User: The target is HspR, a transcriptional repressor from Chloroflexota, possibly just one domain of it.

Target sequence: MLVMLPYAVRIMMDAKYTMYVTVAMTGIEAHRIRRYEAAGLLSPSRSDGKHRLFSDSDIEVIQEITVLVNRGVNFEGVRHILALRRGEDV

Starting nanobody: EVQLVESGGGLVQPGGSLRLSCVGSGRPISDYSMGWYRQAPGQEPEFLARILRLGILKYADSVKGRFTISRDLAKSTVYLQMDYLKPEDTAVYYCNARDPYRKTEAWGQGTQVTVSS

This is the structural model for those sequences.
Amino acid sequence: MLVMLPYAVRIMMDAKYTMYVTVAMTGIEAHRIRRYEAAGLLSPSRSDGKHRLFSDSDIEVIQEITVLVNRGVNFEGVRHILALRRGEDV
Amino acid sequence: EVQLVESGGGLVQPGGSLRLSCVGSGRPISDYSMGWYRQAPGQEPEFLARILRLGILKYADSVKGRFTISRDLAKSTVYLQMDYLKPEDTAVYYCNARDPYRKTEAWGQGTQVTVSS
């Protein structure tokens, strides 16, 4: 029992990154990240309904998708692998 | 579920160094993004450092250049090397594991670091 880490910790842990910062952190181009989102592999939040904001978890997913795609896995295969990692249907 | 145990806290003089360890058990820490946070009495908790599953390192500006996160996957351990410590670094330090796919987190119980002359 850590005294219920406060709500403010969760907000700070949900640090949000713009597309520009995300590209800088990952080295993965914005057009690839946009294609992942369009394919439903990624669902970043939006600032004021318009600007994408990526969480730390989104960064991890972007990196993993890119590794799989670079190894020749198509988006349907990627979708299946991500579902398995989320513990779905297994 | 991963379980986390921190160690390495203690009393240190200003300008000194400490290395914190966080040992994970139950599941491999390679499955998680691993991070360090701290909380001083009367203050909001503060993010310090995180190592993402595939190796991206993140640091809070307040500790950049003084603190270094690293891990040894074979020992299931994540480290926080803290150099050039200041009295303002006095806090309870917490280890965190985040599974970005299952959206789950685990926390250690914390280790006290006190920087005082």

Where is the site?

Reply: It is a mostly helical surface, where the target's acidic D56, E60 and E64 lie near V61, L82, R85 and R86. The binder's CDR2 and CDR3 loops cover much of it. No experiment stands behind the structures or outcomes; both are computed. Numbering is sequential along each chain, not an antibody scheme.

User: The first trial changes the binder by L52->H, I56->Y and Y101->D. Which way does affinity move?

Reply: Sharply downward, in the prediction. The binder's L52 originally rests on target E60, I56 on Q63, and Y101 on V61, E64, L82, R85 and R86. The variant cannot be placed reliably, though losing that broad aromatic contact may contribute.

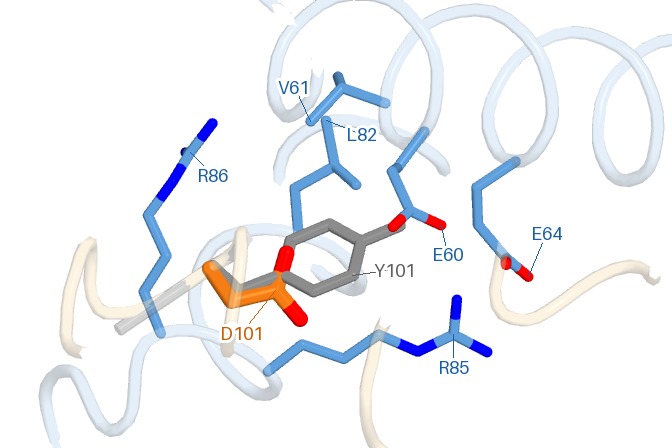
Y101->D on the earlier pose near target E64, L82 and R85, with the old side chain gray, the new orange and target residues blue. Only one of the repeated predictions is pictured each time, with dashes for its possible hydrogen bonds; a bond that most other predictions lack is treated as absent in the text.

User: Predict how K58->V and E105->Q affect complex formation.

Reply: It is predicted to be favoured, and both changes enter the working design. In CDR2, K58 has a salt bridge to target D56 and contacts with Y17 and M25, all of which valine only grazes. In CDR3, Q105 loses a faint touch on target M13. The pose shifts, and these losses don't explain the gain.

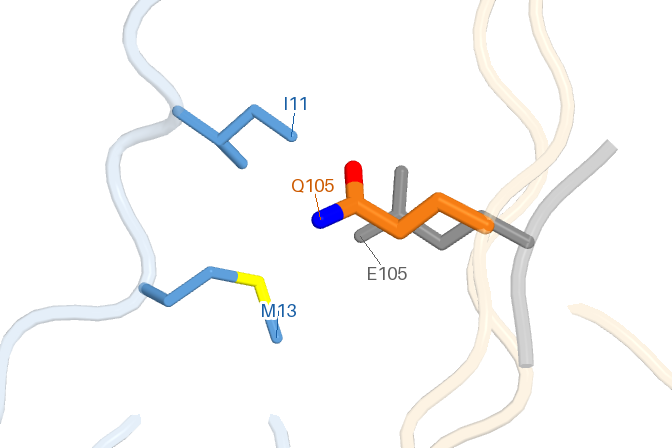
E105->Q beside target I11 and M13.

User: Say whether P28->N, V58->K and Y101->H raise binding.

Reply: They don't; predicted binding falls greatly. Position 28 in CDR1 makes no lasting contact either way, and K58 regains target D56 and Y17. H101 hydrogen-bonds to target E64 but gives up V61 and L82. The contacts leave so large a drop unexplained.

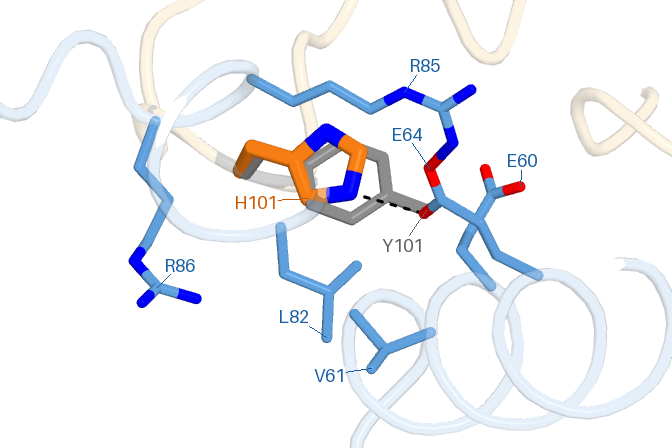
Y101->H among target V61, E64, L82 and R85.

User: R50->N, L54->F and I56->H would impair recognition. True?

Reply: True, severe impairment is predicted. In the working design's CDR2, R50 brushes target D56, L54 lies on Q63, and I56 covers M25, T26 and Q63. Rings may fit poorly where aliphatic side chains sit, but there is no dependable pose to check.

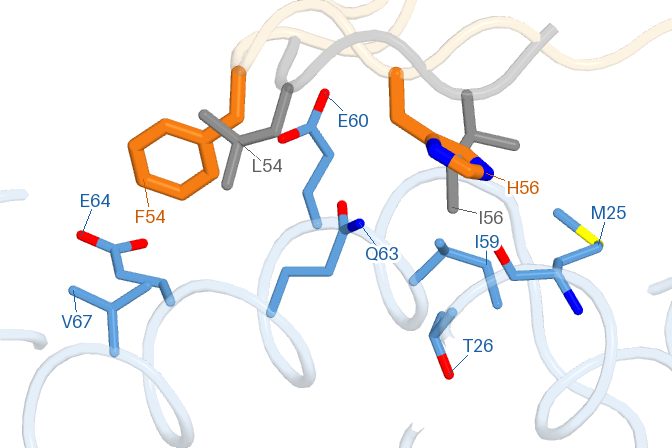
I56->H and L54->F near target M25, T26 and Q63.

User: Where does affinity go with L52->T and Y101->H?

Reply: Far downward, as computed. The binder's L52 sits against target I59 and E60, while Y101 reaches V61 and L82. Both replacements are smaller and more polar, which may cost hydrophobic contact here, although their placement is uncertain.

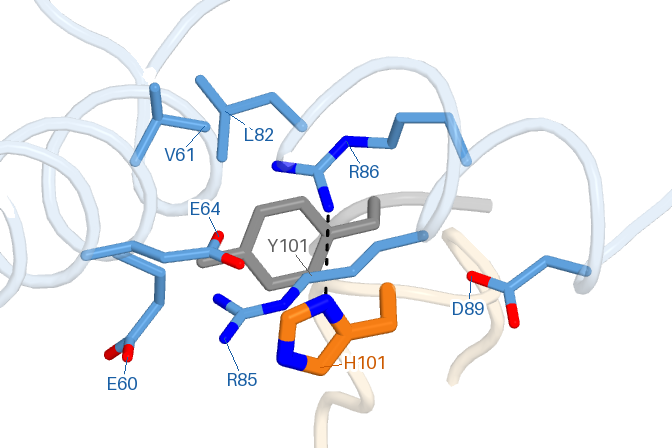
Y101->H near target E64, R85, R86 and D89.

User: What do R53->P, R98->N and Y101->V do to complex formation?

Reply: It is predicted to be strongly disfavoured. Salt bridges from binder R53 to target E64 and from R98 to D56 vanish, and V101 keeps only L82 and R86. In the shifted pose, N98 hydrogen-bonds to target S57 and E60, apparently too little compensation.

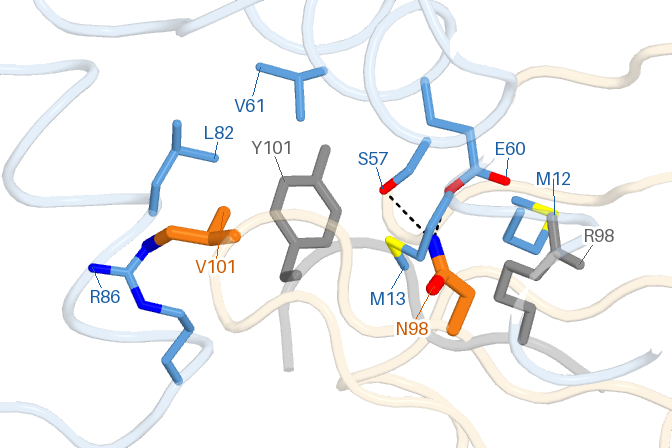
Y101->V and R98->N with target S57, E60, L82 and R86.

User: Do L52->N and L54->Q raise binding?

Reply: No, they lower predicted binding greatly. These CDR2 leucines cover target I59, E60 and Q63. The variant has no clear pose; amides plausibly substitute poorly, since even polar target side chains offer carbon stems to lean on.

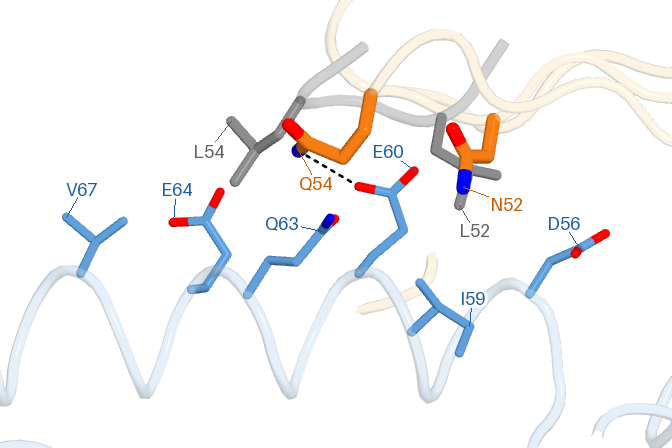
L52->N and L54->Q beside target I59, E60 and Q63.

User: R53->E and Y101->E would impair recognition. Is that so?

Reply: Yes, modelled recognition suffers badly. Both original residues touch target E64, and R53 also makes a backbone hydrogen bond with E60. The new contacts are unresolved, but that acidic stretch could repel two added carboxylates.

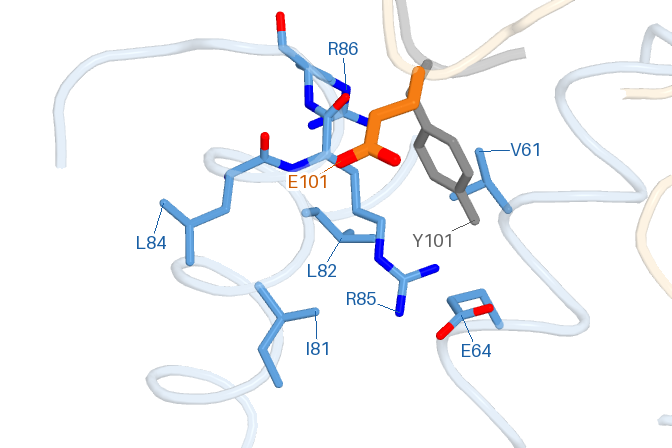
Y101->E on the earlier pose, near target E64, L82 and R85.

User: Which direction does affinity take with P100->L, R102->T and Q105->M?

Reply: Downward, by prediction. Within CDR3, L100 keeps proline's contacts with target S57 and E60, T102 loses R86, and M105 picks up M13. The pose moves and binder Y101 leaves target V61 and E64, which may outweigh new framework contacts.

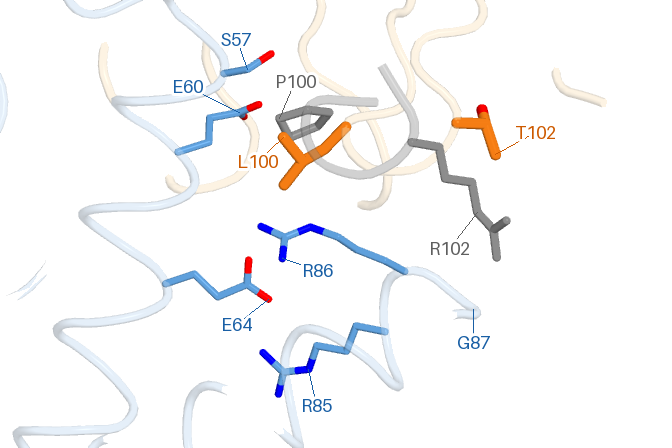
P100->L and R102->T near target S57, E60 and R86.

User: Predict complex formation with R53->Y, I56->V and R98->P.

Reply: It is expected to be heavily disfavoured. The arginines that pair with target E64 and D56 are gone, and the side chain on M25, T26 and Q63 shrinks. No trustworthy pose emerges, so lost charge pairing is only a likely reason.

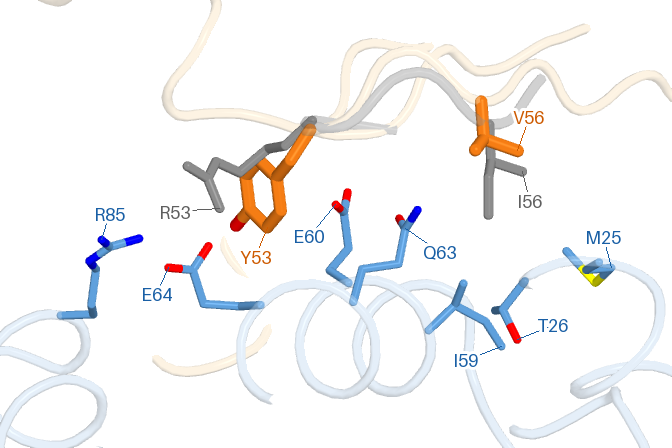
R53->Y and I56->V on the earlier pose, with target M25, Q63 and E64.

User: Say whether R50->K, R53->K and L54->E increase binding.

Reply: They don't; computed binding drops steeply. The lysines preserve the charge of arginines near target D56 and E64, but not their hydrogen-bonding geometry. Glutamate replaces the leucine on target Q63, close to acidic residues. Either could hurt, and the variant's placement is unclear.

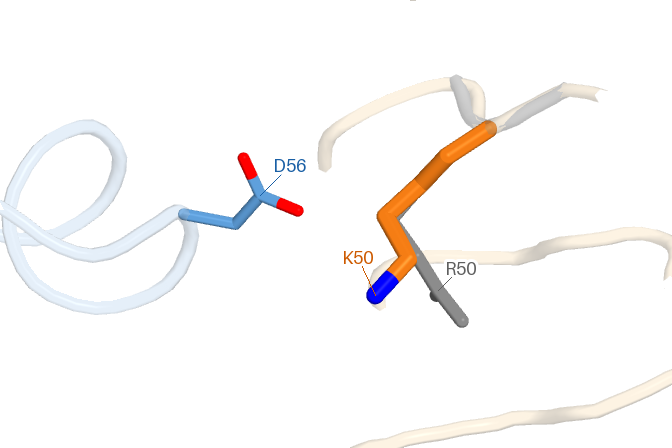
R50->K on the earlier pose, beside target D56.

User: I56->S, R98->S and Y101->V would weaken recognition. True?

Reply: True, and by a wide predicted margin. Binder I56 covers target M25, T26 and Q63, R98 pairs with D56, and Y101 spans the patch around L82. Shortening all three probably removes too much interface, though no firm pose shows it.

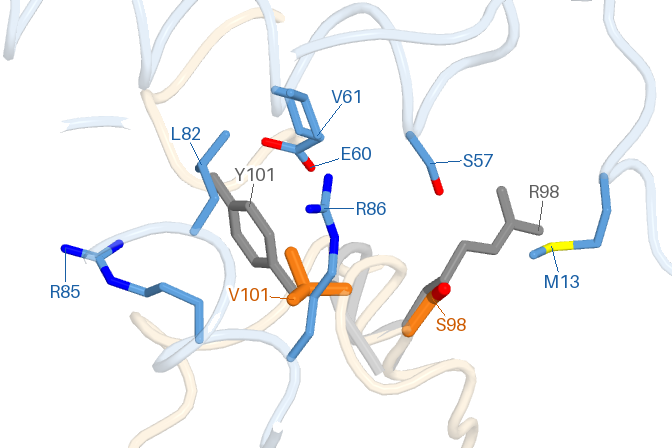
Y101->V and R98->S on the earlier pose, near target S57, E60 and L82.

User: How does affinity move with S33->Y and R102->I?

Reply: Steeply downward, in the model. S33 in CDR1 just reaches target E60, and R102 leans on target R86. Tyrosine might crowd the first spot, but the new arrangement is too uncertain to tell.

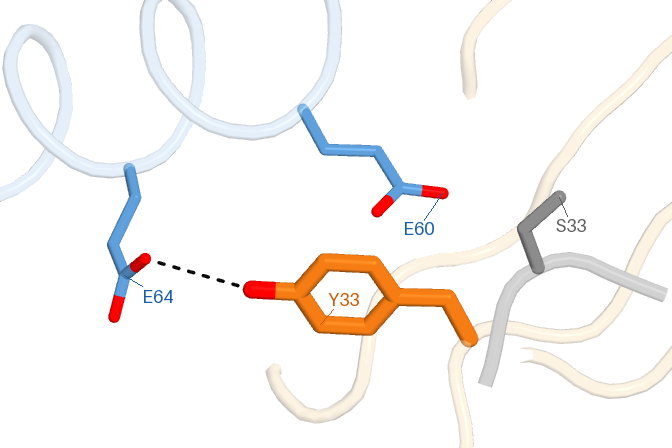
S33->Y beside target E60 and E64.

User: What happens to complex formation with R50->W, L54->A and Q105->R?

Reply: It is predicted to be much less favoured. Tryptophan adds bulk where R50 skims target D56, alanine trims the side chain on Q63, and Q105 has no stable partner to lose. Without a settled pose, the cause stays open.

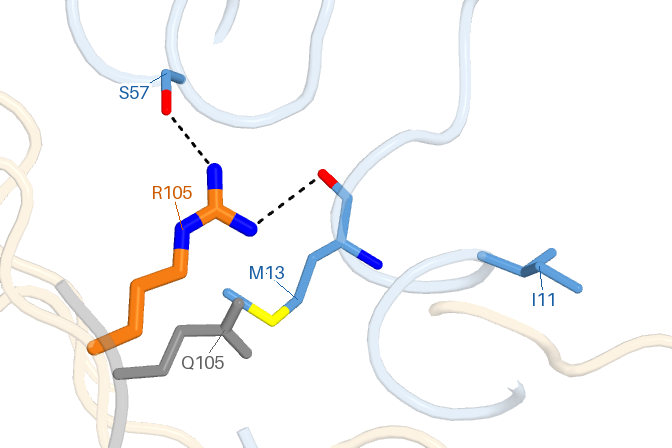
Q105->R near target I11, M13 and S57.

User: Do S33->D and I56->A strengthen binding?

Reply: No, expected binding is far weaker. Aspartate brings negative charge to a position beside target E60, and alanine lacks isoleucine's reach toward M25, T26 and Q63. Repulsion and lost packing are plausible, with no reliable structure to confirm them.

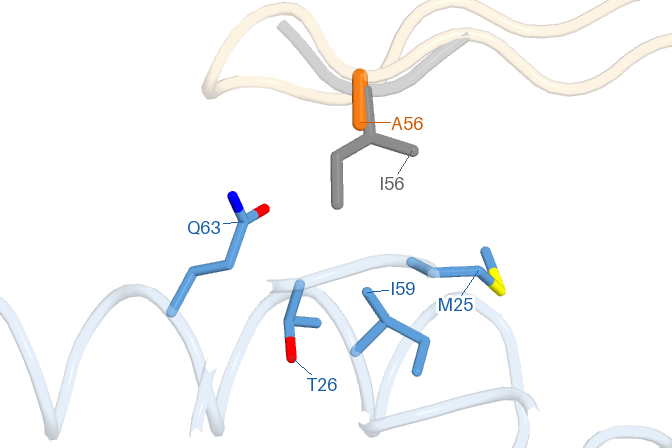
I56->A on the earlier pose, with target M25, T26 and Q63.

User: L52->T, V58->K and Y101->H would impair recognition. True?

Reply: Not true; recognition is predicted to improve, and all three join the working design. T52 keeps target E60 but leaves I59, while K58 only grazes M25. H101 trades target V61 and L82 for a hydrogen bond to E64, still lying against R85 and R86. The pose shifts, with binder S33 bonding to target E60 and L54 reaching E64.

The same threonine and histidine fare far worse with V58, so lysine matters in this combination, although its slight contact doesn't explain why.

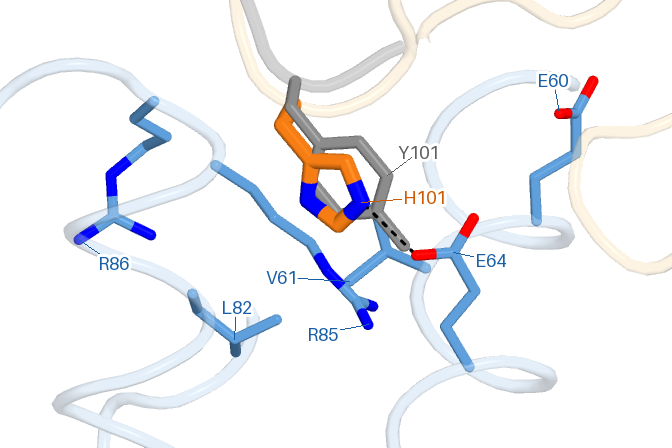
Y101->H among target E60, E64, R85 and R86.

User: Which way does affinity go with H101->Y and T104->A?

Reply: Downward, according to the prediction. Tyrosine keeps a hydrogen bond to target E64, adds one to R85 and recovers V61 and L82. Binder position 104 has no lasting contact either way. The richer contacts don't explain the decline, and neither change can be blamed alone.

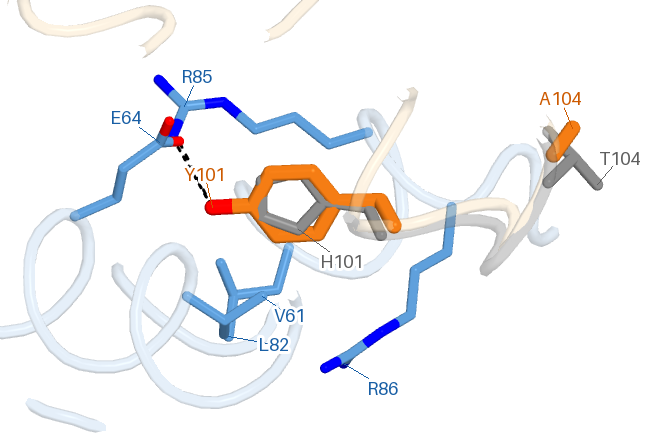
H101->Y and T104->A with target V61, E64, L82 and R85.

User: Predict the effect of R98->H and P100->K on complex formation.

Reply: It is predicted to be greatly disfavoured. In the working design, R98 now forms a salt bridge with target E60, and P100 rests on S57 and E60. The variant's pose is undetermined; mostly neutral histidine may forfeit the bridge, and losing proline may loosen the loop.

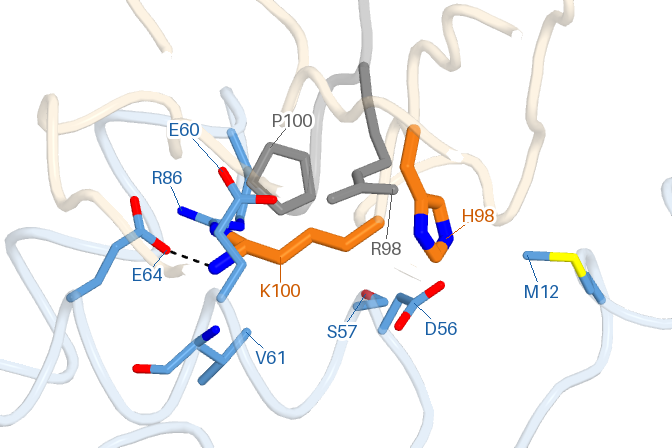
P100->K and R98->H near target D56, S57 and E60.

User: Which design is best overall?

Reply: The one carrying L52->T, Y101->H and E105->Q, with the original lysine restored at 58. Its predicted binding is far better than the starting nanobody's, and its interface is modelled with confidence.

Final sequence: EVQLVESGGGLVQPGGSLRLSCVGSGRPISDYSMGWYRQAPGQEPEFLARITRLGILKYADSVKGRFTISRDLAKSTVYLQMDYLKPEDTAVYYCNARDPHRKTQAWGQGTQVTVSS

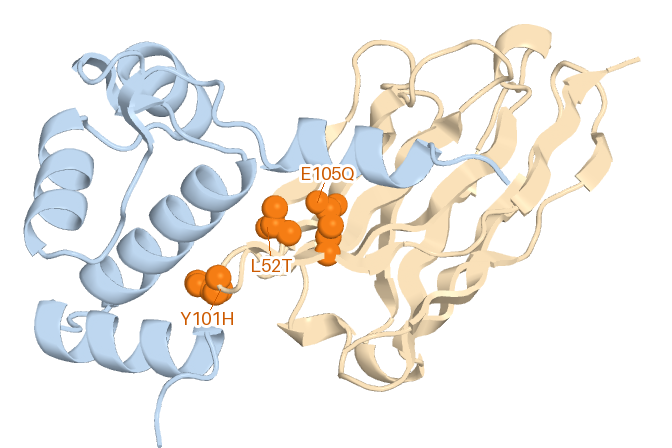
The whole final complex, with the target pale blue, the binder pale orange and side chains that differ from the start as orange spheres.

User: What does this target want from a binder?

Reply: The predictions favour positive charges and hydrogen-bond donors facing its acidic helix. Binder R53 pairs with target E64, R98 with E60 and K103 with D58, while the small S33 hydrogen-bonds to E60. At binder position 101 they favour a ring lying against target E64, R85 and R86, with histidine doing best in the company of T52 and K58.

Nonpolar contacts surround these. Binder L54 covers target Q63, E64 and V67, and P100 sits on S57 and E60. The framework's Y37, P45, Y94 and W107 meet the target's first helix, though no trial tests them.

The predictions discourage acidic residues at binder positions 33, 53, 54 and 101, removing the arginines at 53 and 98, and replacing L54 or I56. Those lessons come from grouped changes, so individual blame is uncertain. Combinations need judging as a whole, since the same changes can lower predicted binding in one background and raise it in another.